Mutating an antibody Fv against N-acetyl-gamma-glutamyl-phosphate reductase

The target is N-acetyl-gamma-glutamyl-phosphate reductase from Gammaproteobacteria, an enzyme of arginine biosynthesis, and the sequence used may be just one domain. The site spans loops, strands and helices, with both polar and nonpolar side chains.

Target: MLNTLIVGASGYAGAELVTYVNRHPHMNITALTVSAQSNDAGKLISDLHPQLKGIVDLPLQPMSDISEFSPGVDVVFLATAHEVSHDLAPQFLEAGCVVFRPFRRVSC

Starting Fv: VH: DVKLVESGGGLVKPGGSLKLSCAASGFTFSIYEMSWVRQTPEKRLEWVAIIYAVRGKTYYSDSVKGRFTISRDNAKNTLYLQMSSLKSEDTAMYYCTRDQRRRGSNGYFYYWGQGTSVTVSS VL: DIQMTQSPASLSASVGETVTITCRASGNANYNVAWYQQKQGKSPQLLVYNGSSSADGVPSRFSGSGSGTQYSLKINSLQPEDFGSYYCQHWQGKIYTFGGGTKLEIK

Predicted complex (target, then binder):
């Protein structure tokens, strides 16, 4: 069972990842994060995405430093904009995480 | 049924050592994060250490770092706490705990054993 | 590190009353707050996690609430089995912090 962090979780891509990871037999969601300045910080993901009500009712947590969330995390999904993902990926890799980016963000 | 049984507590002099054990059953031990939490004679609860399942990463409270070592033997379904350089403030009931696996419920102590008592006294 | 200041330290109440126990965090706890019950001579038991989520098998008269720096456990219509000690707990990354506890006694 892999401890899984979803970064930038508030949008549609984040909700799709939450659904996928929640159903995955080998992954466990440890937290859902948004930027420290996000208007969605403190909201439940299920309030933003009603299809998750009663299934995944987790708060969207503001993240200002990856060390707030990275301990014990095996896998990180970066559902953030390209520039933010580029900045965060090396930090999570140094923390020992395997880092993935959603396919929807690949335009090349 | 989830079951956690601690053992190895006792009376020890300052500077001494003890090794605590926690026998686990009723769940797949190897996939869960495990922690030690202690309760002082004043009834305060203090987290001591955690060991993660997949990569075995360990973290310690500042009060025990460098003196205590958490470990696990997945083949024996057993969690350990090696305590060294014991101080009077280490006197407590030591609980073996399991975190809640999945549904994003992490960082909480869902299952607790009955505890094993450690007394550090001259 | 976030400190949890729990109040009151002790509380007397009668069966059927409603009580509230509060924890104040020294900084934003981000809903990473749990509540535990400990009956005399027993180990603690999880009641509430993630601020307001009930643990399995916990009666509905226990409810957690709060945000930011202030979190509460409310016990509606106290039952005889509810007397004991209550603790809040916060976590962030590798740091786990408990409140000082509240002893709930029968009046």
């Amino acid at each position: 069972m892999l401890n899984t962090l979803i970064v930038g979780a508030s949008g549609y891509a984040g909700a799709e990842l939450v659904t996928y990871v929640n159903r995955h037999p080998h992954m466990n969601i440890t937290a859902l994060t948004v930027s420290a300045q996000s208007n969605d910080a403190g909201k439940l993901i299920s309030d933003l995405h009603p299809q998750l009500k009663g299934i995944v009712d987790l708060p969207l947590q503001p993240m200002s430093d990856i060390s707030e969330f990275s301990p014990g995390v095996d896998v990180v999904f970066l559902a953030t904009a390209h520039e933010v993902s580029h900045d965060l990926a090396p930090q999570f890799l140094e923390a020992g995480c395997v880092v993935f980016r959603p396919f929807r963000r690949v335009s090349c | 049924d989830v079951k956690l049984v601690e053992s190895g507590g006792g009376l020890v002099k300052p500077g001494g050592s003890l090794k605590l054990s926690c026998a686990a059953s009723g769940f797949t031990f190897s996939i869960y994060e495990m922690s030690w939490v202690r309760q002082t004679p004043e009834k305060r609860l203090e987290w001591v250490a955690i060991i993660y399942a997949v990569r075995g990463k360990t973290y310690y409270s500042d009060s025990v770092k460098g003196r205590f070592t958490i470990s696990r033997d997945n083949a024996k379904n057993t969690l350990y706490l090696q305590m060294s350089s014991l101080k009077s403030e280490d006197t407590a009931m030591y609980y073996c705990t399991r975190d809640q696996r999945r549904r994003g419920s992490n960082g909480y102590f869902y299952y607790w054993g009955q505890g094993t008592s450690v007394t550090v006294s001259s | 590190d976030i400190q949890m200041t729990q109040s009151p330290a002790s509380l007397s109440a009668s069966v059927g009353e409603t009580v509230t126990i509060t924890c104040r965090a020294s900084g934003n706890a981000n809903y990473n707050v749990a509540w535990y019950q400990q009956k005399q001579g027993k180990s603690p038991q999880l009641l509430v996690y993630n601020g307001s989520s009930s643990a399995d098998g916990v009666p509905s008269r226990f409810s957690g609430s709060g945000s930011g720096t202030q979190y509460s456990l409310k016990i509606n219509s106290l039952q005889p089995e509810d007397f004991g000690s209550y603790y809040c707990q916060h976590w962030q990354g590798k740091i786990y912090t408990f409140g000082g506890g509240t002893k709930l006694e029968i009046k």

Numbering runs sequentially along each chain, and antibody residues are marked heavy or light. All structures and outcomes here are computed, and no binding has been measured. Each mutant is compared with the baseline, the best design so far.

The first mutant has valine in place of heavy Glu33, which grazes target Asn3, and phenylalanine in place of heavy Tyr52, which rests on target Gly72. Once both are made, the Fv is predicted to bind far more loosely. The model cannot place it with confidence, and the loss of the charge cannot be separated from that of the hydroxyl.

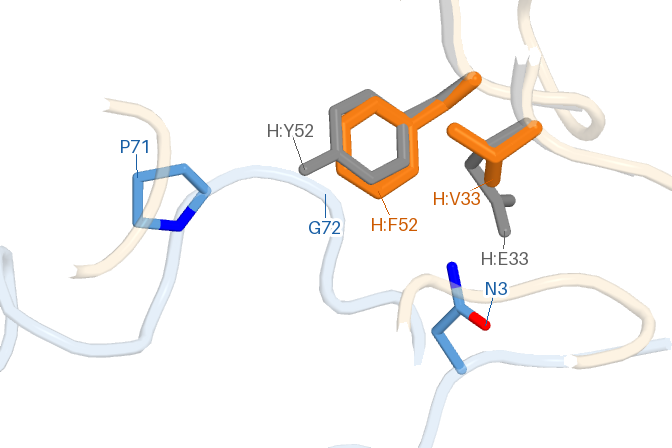
Heavy Val33 and Phe52, laid onto the earlier pose near target Asn3, Pro71 and Gly72, with old side chains gray, new ones orange and the target blue. In every panel, a dashed line is a polar contact in that particular model; a bond that most other predictions lack is treated as absent in the text.

Next is methionine in place of heavy Arg103, whose backbone hydrogen-bonds to target Asn28. When it is introduced, predicted binding is greatly weakened, and no reliable pose emerges. Methionine could make the same backbone bond, so that contact does not explain the result.

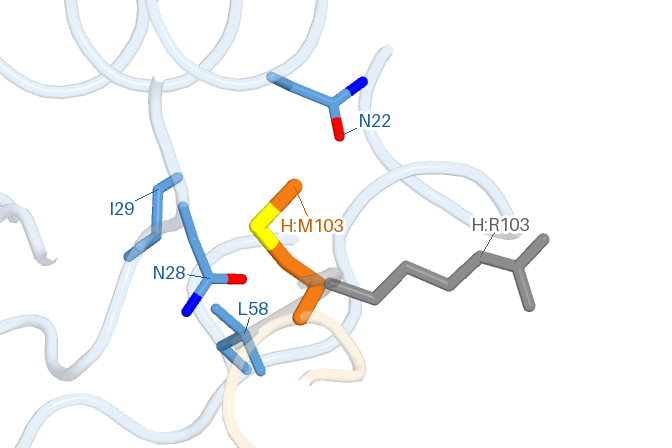
Methionine at heavy 103, with target Asn22, Asn28, Ile29 and Leu58.

Consider serine in place of heavy Tyr52, the residue covering target Gly72. Predicted binding worsens sharply, leaving the placement uncertain. Glycine exposes flat backbone that a ring can lie against, and serine is probably too short to reach it.

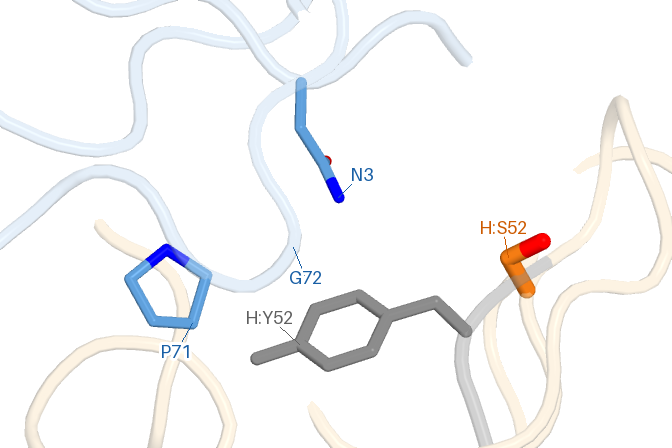
Serine at heavy 52, with target Asn3, Pro71 and Gly72.

Another mutant combines aspartate in place of heavy Tyr59 with phenylalanine in place of light Tyr31. The tyrosines lie against target Pro71 and Pro59, respectively. Predicted binding suffers badly, with no dependable pose. Aspartate seems a poor partner for proline's nonpolar ring, but either mutation could be responsible.

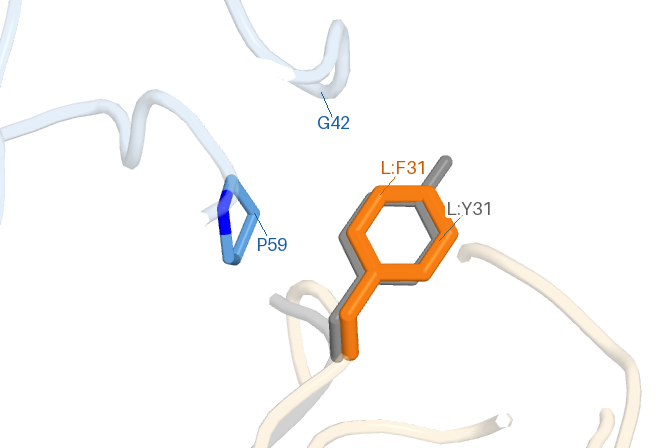
Phenylalanine at light 31, laid onto the earlier pose near target Gly42 and Pro59.

Proline goes in place of heavy Glu33, at the fringe of target Asn3. With this mutation the Fv is predicted to bind more loosely. The proline finds no lasting contact, although heavy Ile31 now meets target Met1. Proline restricts the backbone and removes an amide hydrogen, which may disturb this end of CDR-H1.

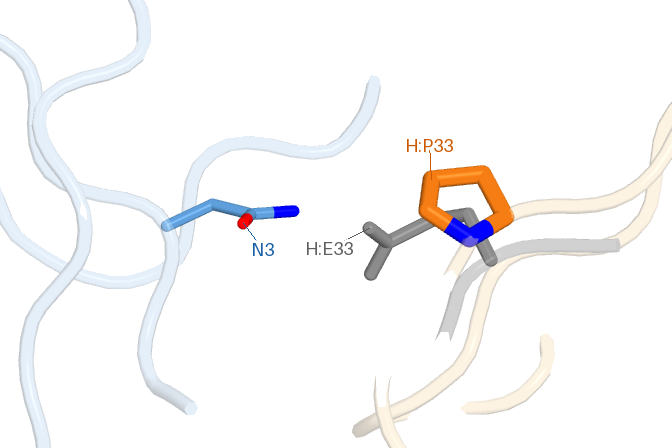
Proline at heavy 33, with target Asn3.

When tryptophan is put in place of heavy Tyr59, the partner of target Pro71, predicted binding is much weakened. No convincing complex forms in the model. Aromatic rings generally suit proline, so the larger double ring may simply not fit.

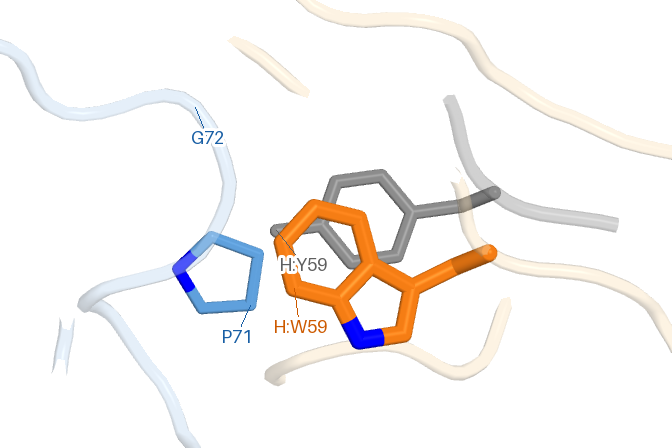
Tryptophan at heavy 59, with target Pro71 and Gly72.

Now consider aspartate in place of light Tyr31, which leans on target Pro59. Predicted binding falls steeply, and the pose becomes uncertain. A short, charged side chain is probably unable to replace the ring's broad packing surface.

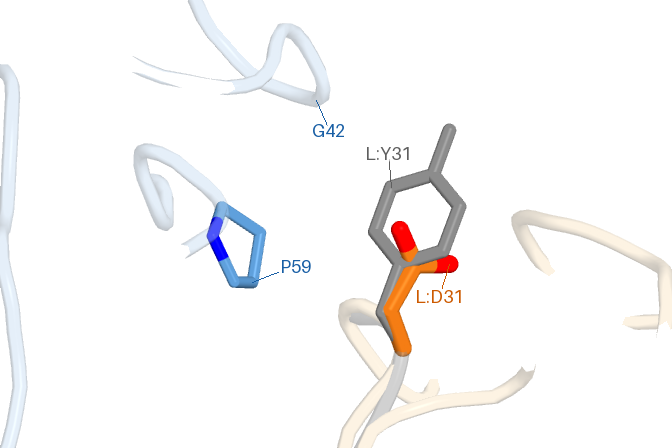
Aspartate at light 31, laid onto the earlier pose near target Gly42 and Pro59.

The next mutant has leucine in place of light Ser53, which has no steady contact with the target. Predicted binding improves, and this becomes the baseline. The leucine only brushes target Asp57 and Leu58, but heavy Arg103 gains a hydrogen bond to the backbone of target Ile55 and packs against target Val56 and Leu58. The benefit may be partly indirect, with the larger side chain helping CDR-H3 settle against this loop.

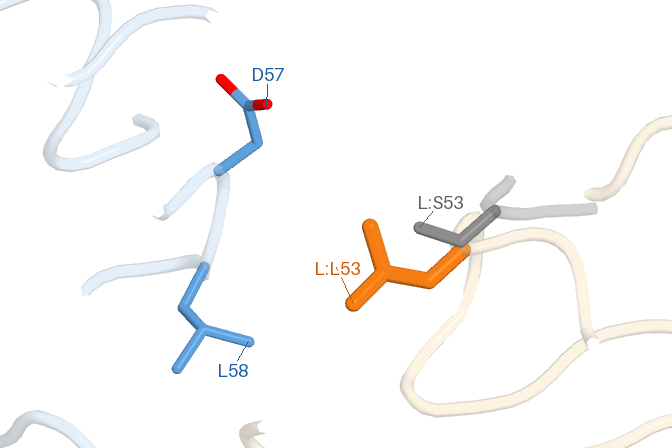
Leucine at light 53, with target Asp57 and Leu58.

Glycine goes in place of heavy Arg102, which just reaches target Asn28. Once it is there, the Fv is predicted to bind far more loosely and has no trustworthy pose. So faint a contact hardly explains this; glycine may make CDR-H3 too flexible.

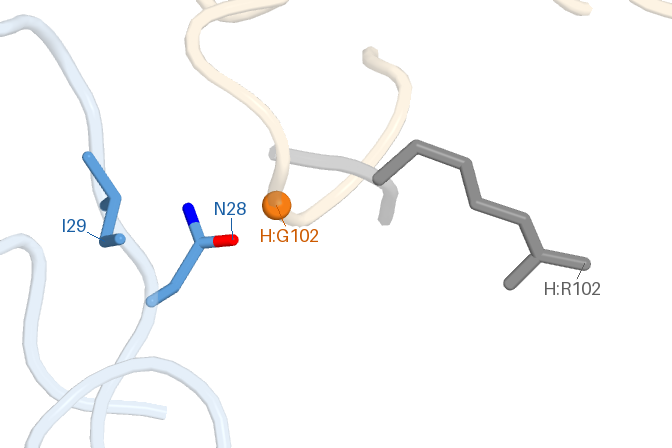
Glycine at heavy 102, with target Asn28 and Ile29.

When leucine is introduced in place of light Asn50, which sits against target Pro59, predicted binding is improved, and the mutation joins the baseline. The partner is still Pro59. A hydrocarbon side chain probably suits that ring better than an amide, which must shed water to pack there.

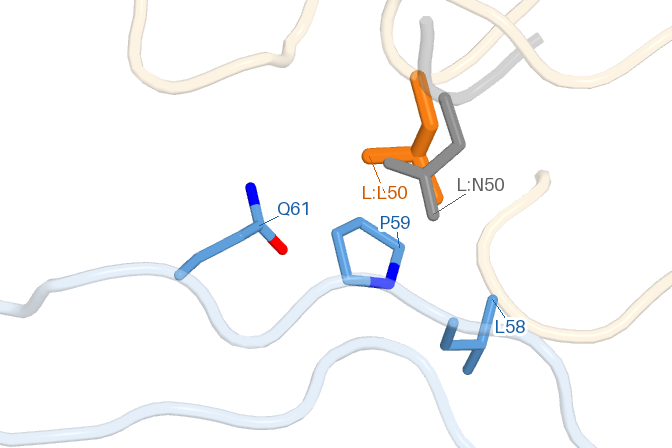
Leucine at light 50, with target Leu58, Pro59 and Gln61.

Consider leucine in place of light Ala29, which makes no regular target contact, together with glycine in place of light Gln92, which packs against target Glu68. The pair improves predicted binding, and both are carried forward. Light Leu29 only skims target Glu68, and light Gly92 skims target Ser67 and Glu68. Light Gly93 loses its backbone hydrogen bond to Glu68, but light Asn30 now packs against and hydrogen-bonds to that glutamate, while heavy Arg103 reaches target Asn22. CDR-L1 seems to take over Glu68 from CDR-L3, though neither mutation can be credited alone.

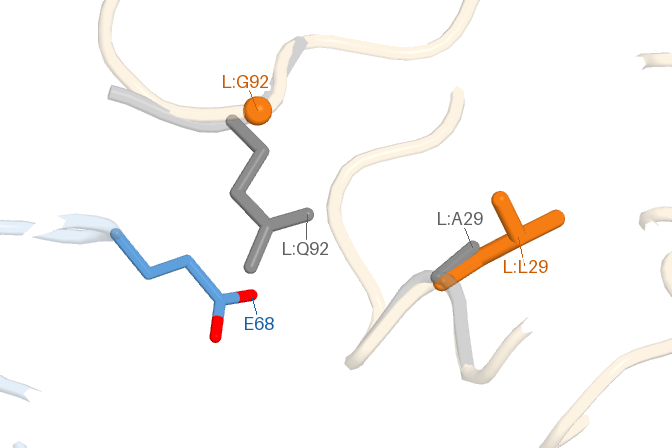
Leucine at light 29 and glycine at light 92, with target Glu68.

Next comes phenylalanine in place of light Leu53, now in loose contact with target Asp57, Leu58 and Pro59. Predicted binding is essentially unaffected, so leucine stays. The ring packs more fully on Asp57 and Pro59, but packing is lost between heavy Arg103 and target Asn22, and between light Tyr31 and target Gln61. These changes may cancel.

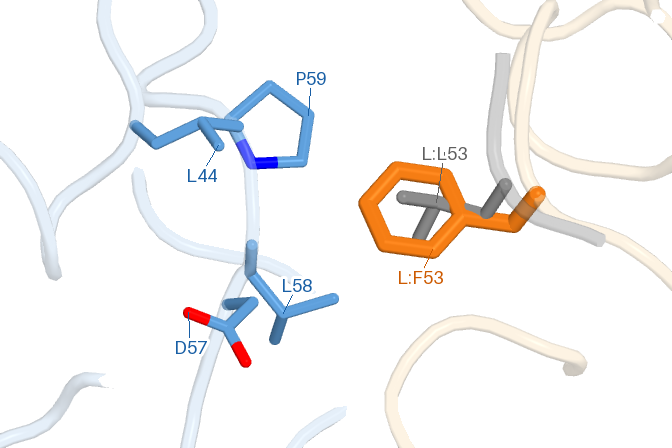
Phenylalanine at light 53, with target Leu44, Asp57, Leu58 and Pro59.

With arginine in place of light Lys94, which lies along target Pro71, the Fv is predicted to bind much as before, and the baseline stands. Arginine keeps the contact, presumably because both residues offer the proline a long hydrocarbon stem.

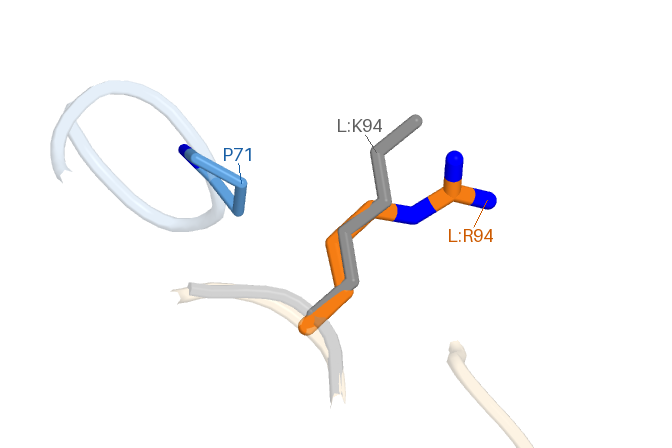
Arginine at light 94, with target Pro71.

Light Tyr31 by now covers target Gly42, Gln61 and Pro62. When asparagine is put in its place, predicted binding is weakened. The asparagine only grazes target Pro59 and Gln61, and light Asn30 and Asn32 both lose their hydrogen bonds to target Glu68. Together with the aspartate result, this suggests that the ring both supplies packing and positions its neighbours.

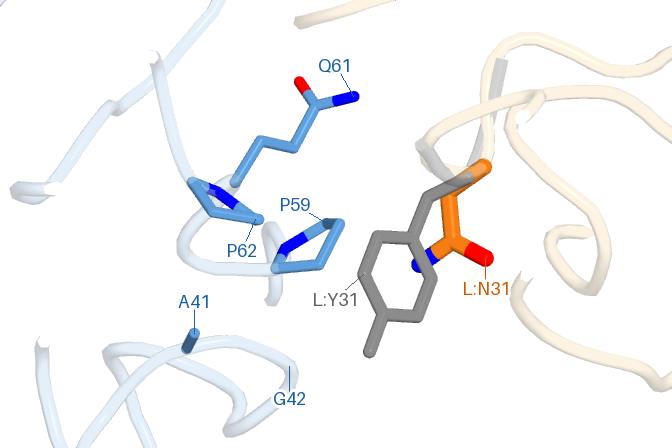
Asparagine at light 31, with target Ala41, Gly42, Pro59, Gln61 and Pro62.

Consider phenylalanine in place of heavy Tyr59, still against target Pro71. It leaves predicted binding about the same and is not adopted. The packing persists, so the hydroxyl appears dispensable. Given the tryptophan result on an earlier baseline, ring size seems to matter more.

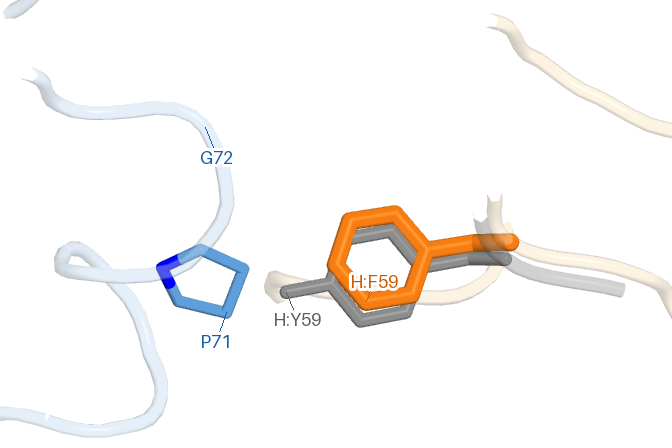
Phenylalanine at heavy 59, with target Pro71 and Gly72.

Proline goes in place of heavy Asn106, which hydrogen-bonds to target Asn3 and Asn28 and packs against target Thr30. Predicted binding suffers. Only a faint contact with Thr30 remains, and heavy Arg103 no longer packs on target Asn22. Proline cannot reproduce the amide's hydrogen bonds and may also reshape the loop.

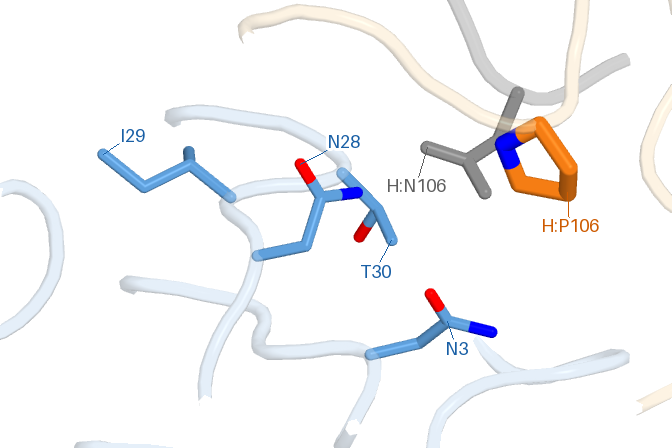
Proline at heavy 106, with target Asn3, Asn28, Ile29 and Thr30.

The best design has leucine in place of light Ala29, Asn50 and Ser53, and glycine in place of light Gln92, with the heavy chain unchanged. It is predicted to bind far better than the starting Fv, and its modelled interface is confident.

Final Fv: VH: DVKLVESGGGLVKPGGSLKLSCAASGFTFSIYEMSWVRQTPEKRLEWVAIIYAVRGKTYYSDSVKGRFTISRDNAKNTLYLQMSSLKSEDTAMYYCTRDQRRRGSNGYFYYWGQGTSVTVSS VL: DIQMTQSPASLSASVGETVTITCRASGNLNYNVAWYQQKQGKSPQLLVYLGSLSADGVPSRFSGSGSGTQYSLKINSLQPEDFGSYYCQHWGGKIYTFGGGTKLEIK

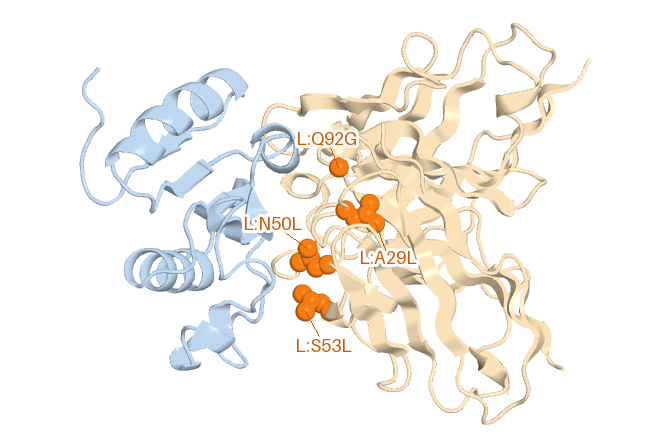
The whole final complex, with the target pale blue, the Fv pale orange and side chains that differ from the start as orange spheres.

The predictions favor rings and nonpolar surfaces over this target's prolines and glycines. That means tyrosine at heavy 52 on target Gly72, tyrosine or phenylalanine at heavy 59 on target Pro71, and lysine or arginine at light 94 on the same proline. They also favor tyrosine at light 31 over target Gly42, Gln61 and Pro62, leucine at light 50 on target Pro59, and leucine or phenylalanine at light 53. Light Leu29 and Gly92 are supported only as a pair.

Polar contacts carry the rest of the modelled interface. Heavy Arg103 engages target Asn22, Val56 and Leu58, and heavy Asn106 bonds to target Asn3 and Asn28. Several positions that were never mutated also take part: heavy Arg55 forms a salt bridge with target Asp74, heavy Gly104 pairs with the backbone of target Ile29, and light Asn30 and Asn32 bond to target Gln61 and Glu68.

The predictions argue against short polar residues at heavy 52 or light 31, tryptophan at heavy 59, proline at heavy 33 or 106, glycine at heavy 102 and methionine at heavy 103. They favor preserving the heavy loops and adding nonpolar bulk in CDR-L2, beside the target's Asp57 to Pro59 stretch.